Substitutions in a nanobody against a thiol-disulfide oxidoreductase

The starting design is a 121-residue nanobody, modelled against a thiol-disulfide oxidoreductase from Pseudonocardiales. All structures and binding effects described here are computed, and none is measured.

Target sequence: MPNRMNLTAGTLVFDGDCGFCMRALGWLRVLDRDSRITTVPAQRPGAAELVDATVPECAASVRWKGADGTTAAGAEAANAALAVALGTELPVRLYRRTRTIQEAVYDWVSRHRGRLPGLTPWCRRYPGDCGRVD

Starting design: DVQLVESGGGLVQAGGSLRLSCAASGFTISSDLMYWGRQAPGKGREWVSGIVPRTGVTAYASSVKGRFTISRDNAKNTLYLQMNNLKPEDTALYYCAREARVGFGPTISYWGQGTQVTVSS

Backbone model:
């Protein structure tokens, strides 16, 4: 088994109804110059299965599955995605030293994300991809 | 132009097997998220299986896990769905789909017309 994180690719499932999440994804995609990360809205059929999660779990927090099959949620998932985008394990190492604080911040942001500045939510821009019909 | 052409459907008895093919043109299938979906009569569309870009990590709906296998042949630019131990409830129009990233924005879905699979008891 590998002794360290596989940084070559991963899948990130995000809340497609969240405008702040779209802003955060925009910055992640700028950092992910090699397009190593596949991003999928949680509302798309099959998204939860791509990251070994359930639909309610994906609605509660961002979810991640790396190329080596490891999964993460919340702040851990955000740091795993950042590690893959930057090509270094440093974000994950720092996360482990600050886990309680980062998860607390993540939980606060998640509870208040509707009040944070953001972009047009993915499901509003592409309603068909979230099972919405007019 | 992007085209997805499904084939390999047909009539098969319960317990039988079929292999569906999706010939892709206009893009490289290893670069994008590819999946199979199906639509049974009187029901909505159901996601069946997906394969992620480059690494080829696969995922399956619980209803088909263990029976269906998604794969791709990058040299032929073709996506496959091997369906084993078929059941009458697997009867549906099966289609392949592509999720393409457009710049830094969200992905966009493209899908084919589908191939009919009918499983008799």
């Amino acid at each position: 088994m590998p002794n360290r994180m596989n940084l070559t690719a991963g899948t990130l499932v995000f809340d497609g109804d969240c405008g702040f999440c779209m802003r955060a994804l925009g910055w992640l995609r700028v950092l992910d110059r090699d397009s190593r990360i596949t991003t999928v809205p949680a509302q798309r059929p099959g998204a939860a299965e791509l990251v070994d999660a359930t639909v309610p779990e994906c609605a509660a927090s961002v979810r991640w599955k790396g190329a080596d099959g490891t999964t993460a949620a919340g702040a851990e998932a955000a740091n795993a995605a950042l590690a893959v985008a930057l090509g270094t394990e440093l974000p994950v190492r720092l996360y482990r030293r600050t886990r309680t604080i980062q998860e607390a911040v993540y939980d606060w942001v998640s509870r208040h994300r509707g009040r944070l500045p953001g972009l047009t939510p993915w499901c509003r821009r592409y309603p068909g991809d979230c099972g919405r019909v007019d | 132009d992007v085209q997805l052409v499904e084939s390999g459907g047909g009539l098969v008895q319960a317990g039988g097997s079929l292999r569906l093919s999706c010939a892709a043109s206009g893009f490289t299938i290893s670069s994008d998220l590819m999946y199979w979906g199906r639509q049974a009569p009187g029901k909505g569309r159901e996601w069946v299986s997906g394969i992620v870009p480059r690494t080829g990590v696969t995922a399956y709906a619980s209803s088909v896990k263990g029976r269906f296998t998604i794969s791709r042949d990058n040299a032929k630019n073709t996506l496959y769905l091997q369906m084993n131990n078929l059941k009458p409830e697997d009867t549906a129009l099966y289609y392949c789909a592509r999720e393409a990233r457009v710049g830094f924005g969200p992905t966009i879905s493209y899908w084919g017309q589908g191939t009919q699979v009918t499983v008799s008891s």

Residues are numbered sequentially along each chain, not by an antibody scheme. The binder's Leu33 (CDR1), Trp47 (framework) and Ala59 (CDR2) together cover target Pro45, Gly46, Glu49 and Leu50. In CDR2, Pro53 rests on target Thr38, and Arg54 hydrogen-bonds to the backbone of target Ser35. In CDR3, Glu99 and Thr107 engage target Arg44, while Arg101, Phe104 and Gly105 gather around target Arg29, and Pro106 meets target Met22, Trp122 and Tyr126.

Each mutant is made from, and compared with, the best binder so far, called the template.

1. Val57, in CDR2, only grazes target Lys65. After Val57Asn, does the binder hold the target more or less avidly? Prediction: More avidly, it seems, and this mutant becomes the template. Asn57 lightly touches target Lys65, Gly66 and Ala67, and binder Arg54 gains a hydrogen bond to the backbone of target Asp34. An amide may suit the polar backbone near target Gly66 better than a hydrophobic valine does.

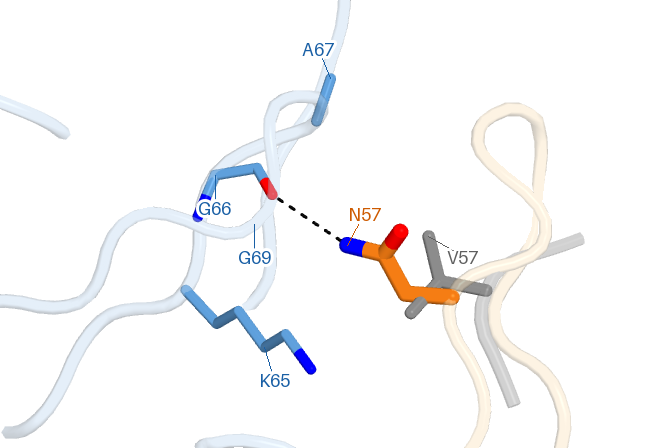
Val57Asn, with the old side chain in gray, the new one in orange, and target Lys65, Gly66, Ala67 and Gly69 in blue. In every panel, a dashed line is a polar contact in that particular model; the text goes by what most predictions agree on, which may be fewer bonds.

2. Phe104, in CDR3, lies against target Gly26 and Arg29, and its backbone hydrogen-bonds to that arginine. Which direction does binding move with Phe104Thr? Prediction: Nowhere; it stays about flat. Thr104 keeps the backbone bond but not the packing, and binder Arg54 and Arg101 lose bonds to the backbones of target Asp34 and Ile37, respectively. The aromatic ring appears dispensable.

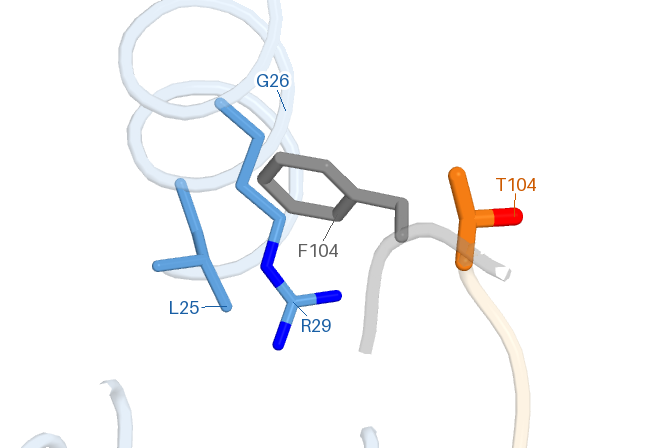
Phe104Thr, shown with target Leu25, Gly26 and Arg29.

3. Val52, in CDR2, sits just within reach of target Thr11 and Leu50. In short, what is the expected effect of Val52Ser? Prediction: It is expected to diminish binding. Ser52 makes the same faint contacts. Elsewhere, binder Thr107 gains a hydrogen bond to target Asp129, while binder Arg101 and Pro106 lose their respective contacts with target Ile37 and Trp122. The local contacts do not explain the decline.

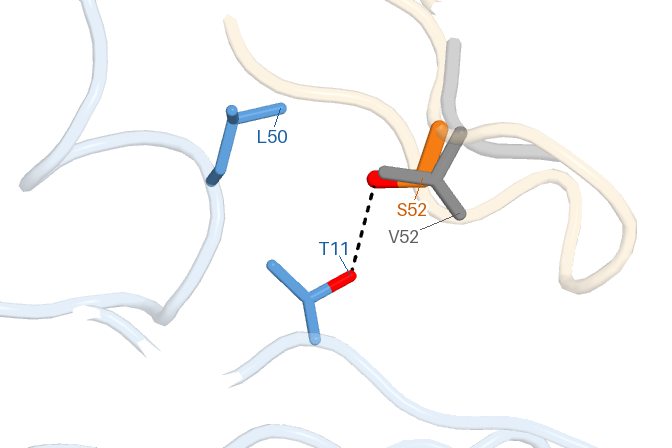
Val52Ser, shown with target Thr11 and Leu50.

4. In CDR3, Pro106 presses against target Phe14 and Trp122, and Thr107 hydrogen-bonds to target Arg44 through both backbone and side chain. Is a mutant with Pro106His and Thr107Asn likely to gain or lose affinity? Prediction: Likely to lose affinity. His106 retains only target Trp122, and Asn107 merely brushes target Thr39, Arg44 and Trp122. The lost bonds or the loss of proline's rigidity could be responsible, but the two substitutions are not tested separately.

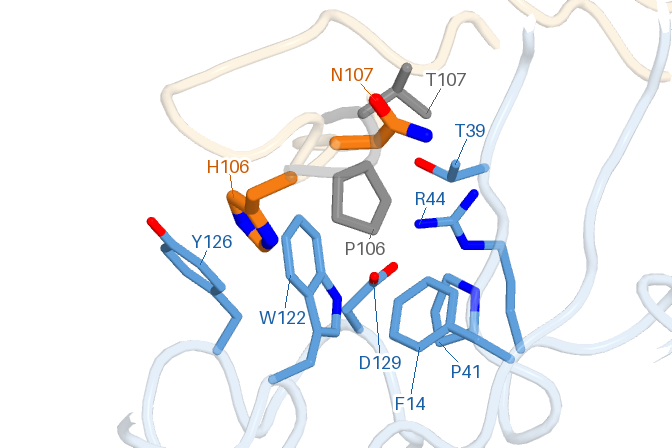
Pro106His and Thr107Asn, with target residues including Phe14, Thr39, Arg44 and Trp122.

5. Arg54, in CDR2, leans on target Ala9 and Arg36 and hydrogen-bonds to the backbone of target Asp34. How does Arg54Met stack up against the template on binding? Prediction: Roughly level. Met54 finds no lasting contact, and binder Thr107 loses a hydrogen bond to target Arg44. Despite its contacts, the arginine may contribute little overall.

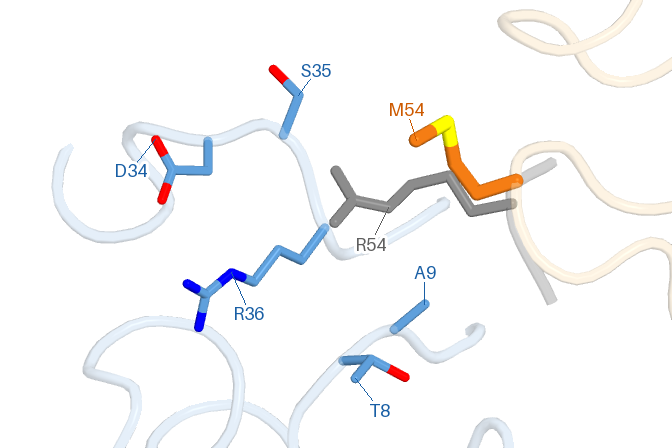
Arg54Met, shown with target Thr8, Ala9, Asp34, Ser35 and Arg36.

6. Binder Phe104 contacts target Gly26 and Arg29, with a backbone hydrogen bond to the latter. After Phe104Tyr, is the target bound more or less avidly? Prediction: Apparently neither; binding looks unchanged. Tyr104 rests on target Arg29 without that bond, and binder Pro106 comes away from target Trp122. The added hydroxyl seems to find no useful partner.

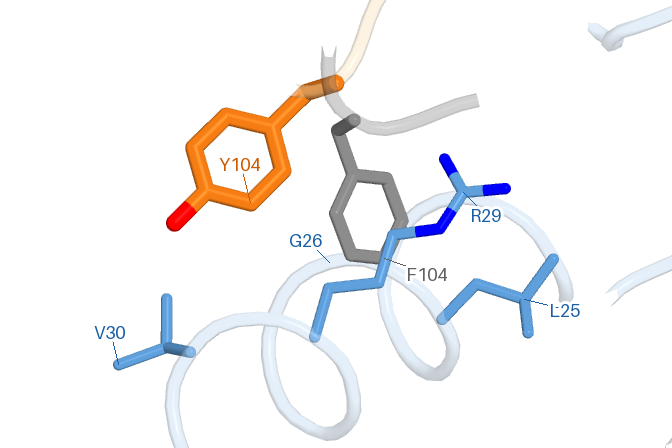
Phe104Tyr, shown with target Leu25, Gly26, Arg29 and Val30.

7. In CDR3, Glu99 lies against target Arg44 and forms a salt bridge with it, while Ser109 has no consistent target contact. Which way does binding move with Glu99Trp and Ser109Arg together? Prediction: Upward, and both substitutions enter the template. Trp99 packs against target Arg44 and Asp129, and Arg109 skims target Gly128 and Val133. Binder Pro106 loses its contact with target Trp122, and binder Thr107 a bond to target Arg44. A broad indole ring against arginine may outweigh the salt bridge, or the added positive charge may suit the target's acidic C-terminal residues. Neither substitution can be credited alone.

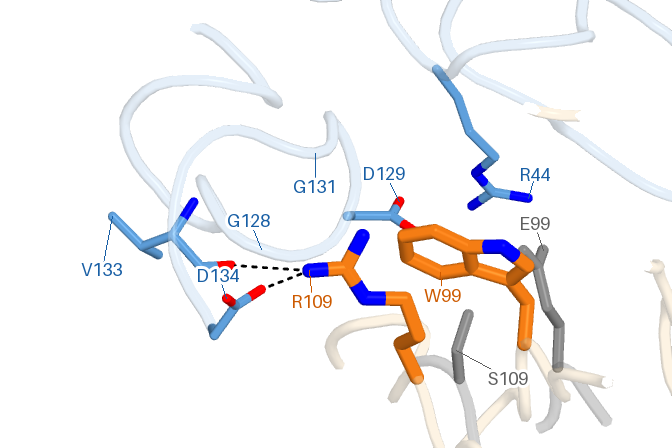
Glu99Trp and Ser109Arg, with target residues including Arg44, Gly128, Asp129 and Val133.

8. Binder Arg54 now bonds to the backbones of target Asp34 and Ser35 while touching target Ala9 and Arg36. What effect on binding is expected from Arg54Gly? Prediction: Essentially none. Gly54 makes no stable contact, and binder Thr55 leaves target Ala9. New hydrogen bonds, from the binder's Gly103 backbone to target Arg29 and from its Thr107 to target Arg44, may compensate, or the arginine may simply matter little.

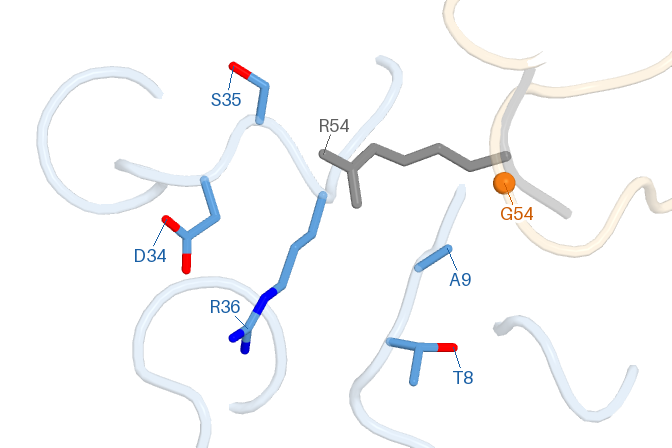
Arg54Gly, shown with target Thr8, Ala9, Asp34, Ser35 and Arg36.

9. In this template, binder Thr107 has only glancing contact with target Arg44 and Asp129. Is Thr107Lys likely to gain or lose affinity? Prediction: Likely to lose it. Lys107 settles on no target residue, not even the acidic Asp129. A long, positively charged side chain may be hard to accommodate near target Arg44.

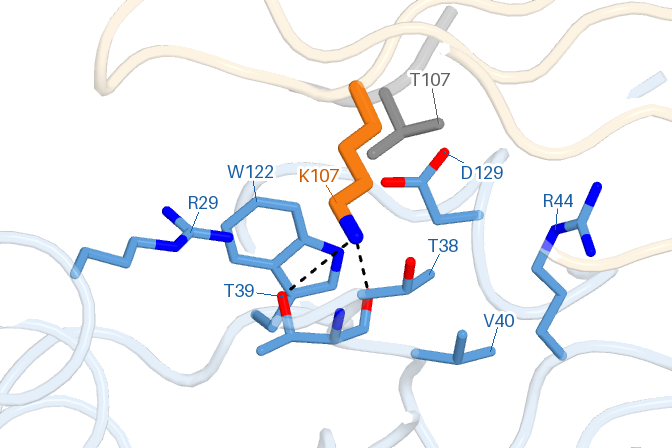
Thr107Lys, with target residues including Arg29, Arg44, Trp122 and Asp129.

10. Gly103, in CDR3, scarcely reaches target Arg29. How does Gly103Tyr compare with the template on binding? Prediction: About even. Tyr103 hydrogen-bonds to the backbone of target Arg29. There seems to be room for a large residue, but the new bond may only replace one made with water.

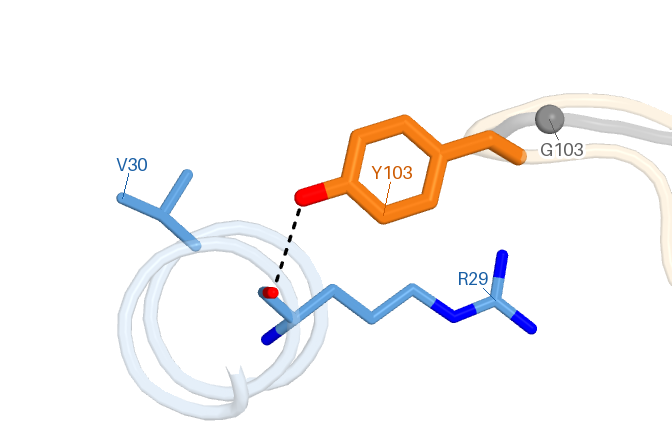
Gly103Tyr, shown with target Arg29 and Val30.

11. Thr55, in CDR2, sits against target loop residues Ala9 and Ala67. After Thr55Ser, does the nanobody bind more or less avidly? Prediction: More avidly, it seems, and this mutant is the new template. Ser55 keeps only the contact with target Ala67, so added packing cannot account for the gain. Removing threonine's methyl group may ease a tight fit.

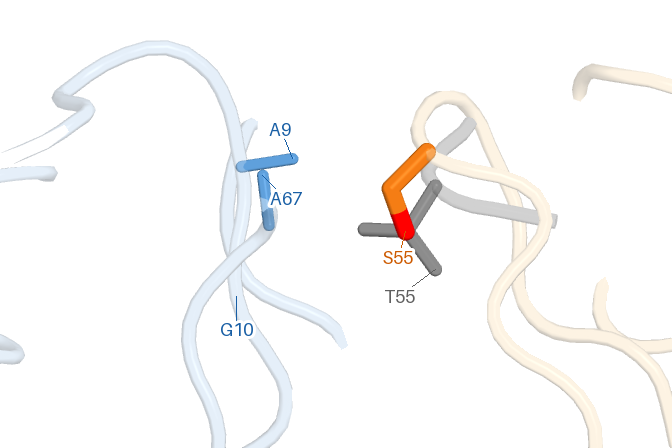
Thr55Ser, shown with target Ala9, Gly10 and Ala67.

12. Binder Arg54 engages target Ala9, Asp34, Ser35 and Arg36, and its neighbor Ser55 rests on target Ala67. Where does binding go with Arg54Asn plus Ser55Gly? Prediction: Downward. Asn54 just brushes target Ser35, and Gly55 has no persistent contact. Since position 54 tolerates methionine and glycine, lost packing or extra flexibility at position 55 is a plausible cause, though asparagine could carry its own cost.

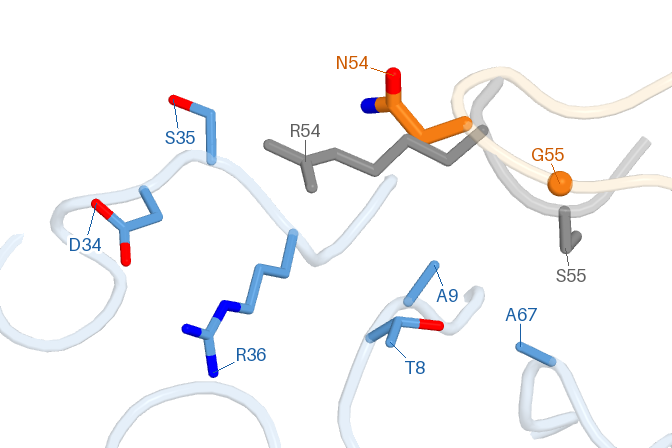
Arg54Asn and Ser55Gly, with target residues including Ala9, Asp34, Ser35, Arg36 and Ala67.

13. Binder Thr107 now hydrogen-bonds to target Asp129. Briefly, what should Thr107Glu do to binding? Prediction: It is expected to have no appreciable effect. Glu107 forms a salt bridge with target Arg44 and lies against target Trp122, but also approaches the negative charge of target Asp129. Attraction and repulsion may roughly cancel.

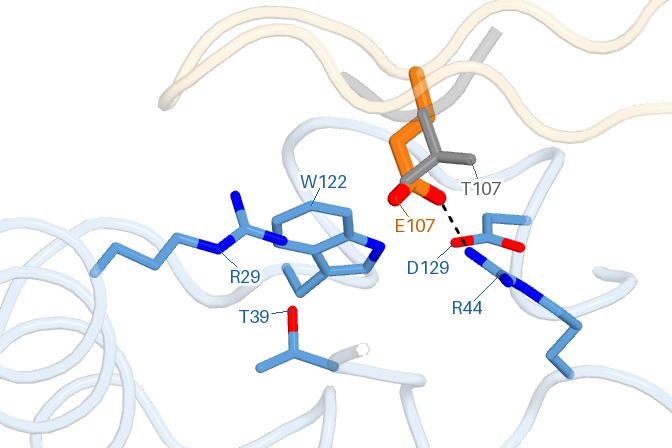
Thr107Glu, with target residues including Arg44, Trp122 and Asp129.

14. Arg101, in CDR3, lies against target Arg29, bringing two positive charges together. Is Arg101Lys likely to gain or lose affinity? Prediction: Likely neither; affinity probably holds. Lys101 preserves both the contact and the pairing of like charges, which presumably explains why so little changes.

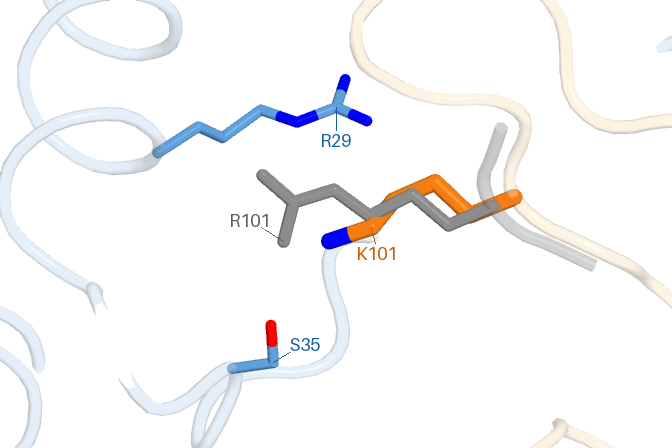
Arg101Lys, shown with target Arg29 and Ser35.

15. Binder Arg54 touches target Ala9 and Arg36 and bonds to the backbones of target Asp34 and Ser35. Where does Arg54Thr stand against the template on binding? Prediction: Roughly level. Thr54 retains only the contact with target Ala9, again suggesting that arginine's hydrogen bonds to this loop are worth little.

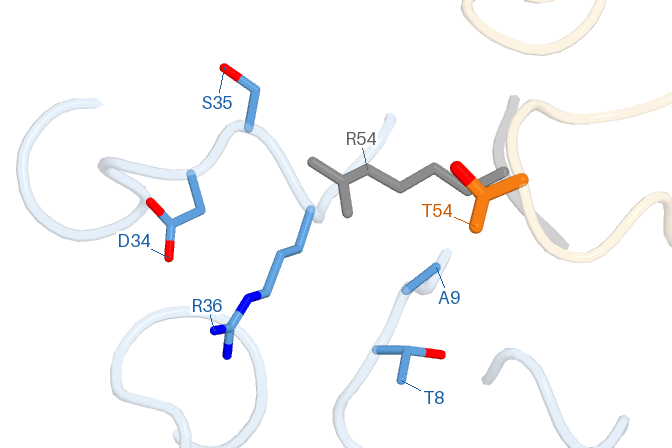
Arg54Thr, shown with target Thr8, Ala9, Asp34, Ser35 and Arg36.

16. Binder Ser55 nestles against target Ala67. After Ser55Ala, is the target held more or less avidly? Prediction: Apparently neither; binding looks much the same. Ala55 keeps that contact, although binder Arg54 leaves target Arg36 and binder Asn57 loses a hydrogen bond to the backbone of target Gly66. Small size seems to matter more here than the hydroxyl.

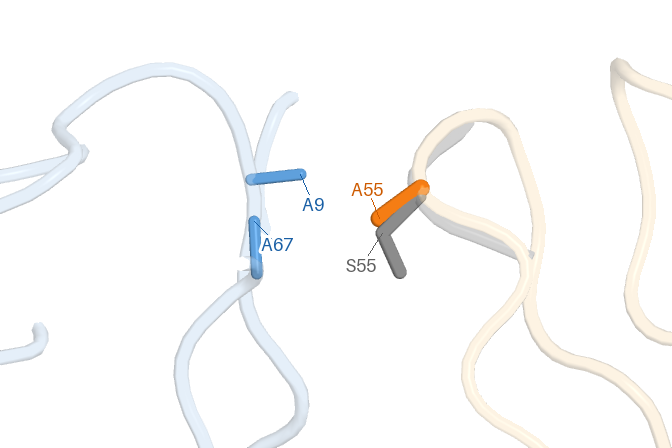
Ser55Ala, shown with target Ala9 and Ala67.

17. Binder Arg54 reaches target Ala9 and the loop from Asp34 to Arg36, while binder Arg101 lies against the similarly charged target Arg29. Which direction does binding move with Arg54Asn and Arg101Glu? Prediction: Downward. Asn54 only grazes target Ser35, and Glu101 forms a salt bridge with target Arg29. That attractive pairing does not secure a gain. Asn54, shared with mutant 12, may be a liability, but neither substitution is tested alone.

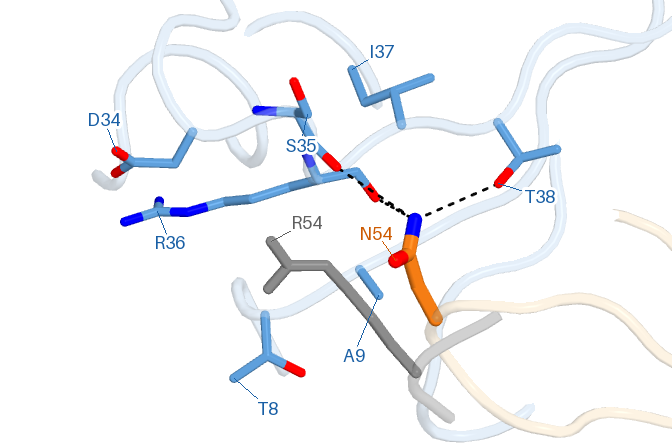
Arg54Asn, with target residues including Ala9, Asp34, Ser35 and Arg36.

The best design overall is mutant 11, which carries Thr55Ser, Val57Asn, Glu99Trp and Ser109Arg. It is predicted to bind far better than the starting design, and its interface is modelled with confidence.

Final design: DVQLVESGGGLVQAGGSLRLSCAASGFTISSDLMYWGRQAPGKGREWVSGIVPRSGNTAYASSVKGRFTISRDNAKNTLYLQMNNLKPEDTALYYCARWARVGFGPTIRYWGQGTQVTVSS

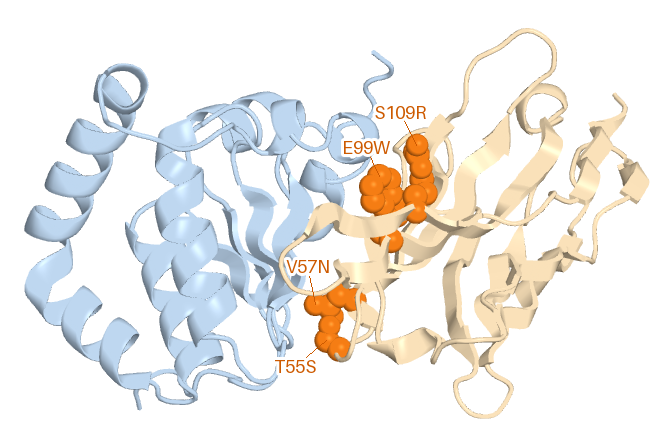
The final complex, with the target in pale blue, the binder in pale orange, and side chains that differ from the start as orange spheres.

In the final model, binder Leu33, Trp47 and Ala59 still cover the target patch from Pro45 to Leu50, and binder Pro53 meets target Thr38. None of these is varied, so their preferences remain untested. In CDR2, the predictions favor valine over serine at 52, a small serine or alanine at 55 against target Ala67, and asparagine at 57, where it can bond to the backbone of target Gly66.

In CDR3, they favor tryptophan at 99, spread over target Arg44, Gly128 and Asp129, together with arginine at 109. They also support keeping Pro106, which ends up against target Tyr126, and threonine or glutamate at 107. Binder positions 54, 101, 103 and 104 tolerate each single substitution tried, without predicted gain.

The predictions argue against serine at 52, lysine at 107, Pro106His paired with Thr107Asn, and Arg54Asn paired with either Ser55Gly or Arg101Glu. On this target's mixed-charge surface, a new salt bridge or hydrogen bond is not by itself a reason to expect tighter binding.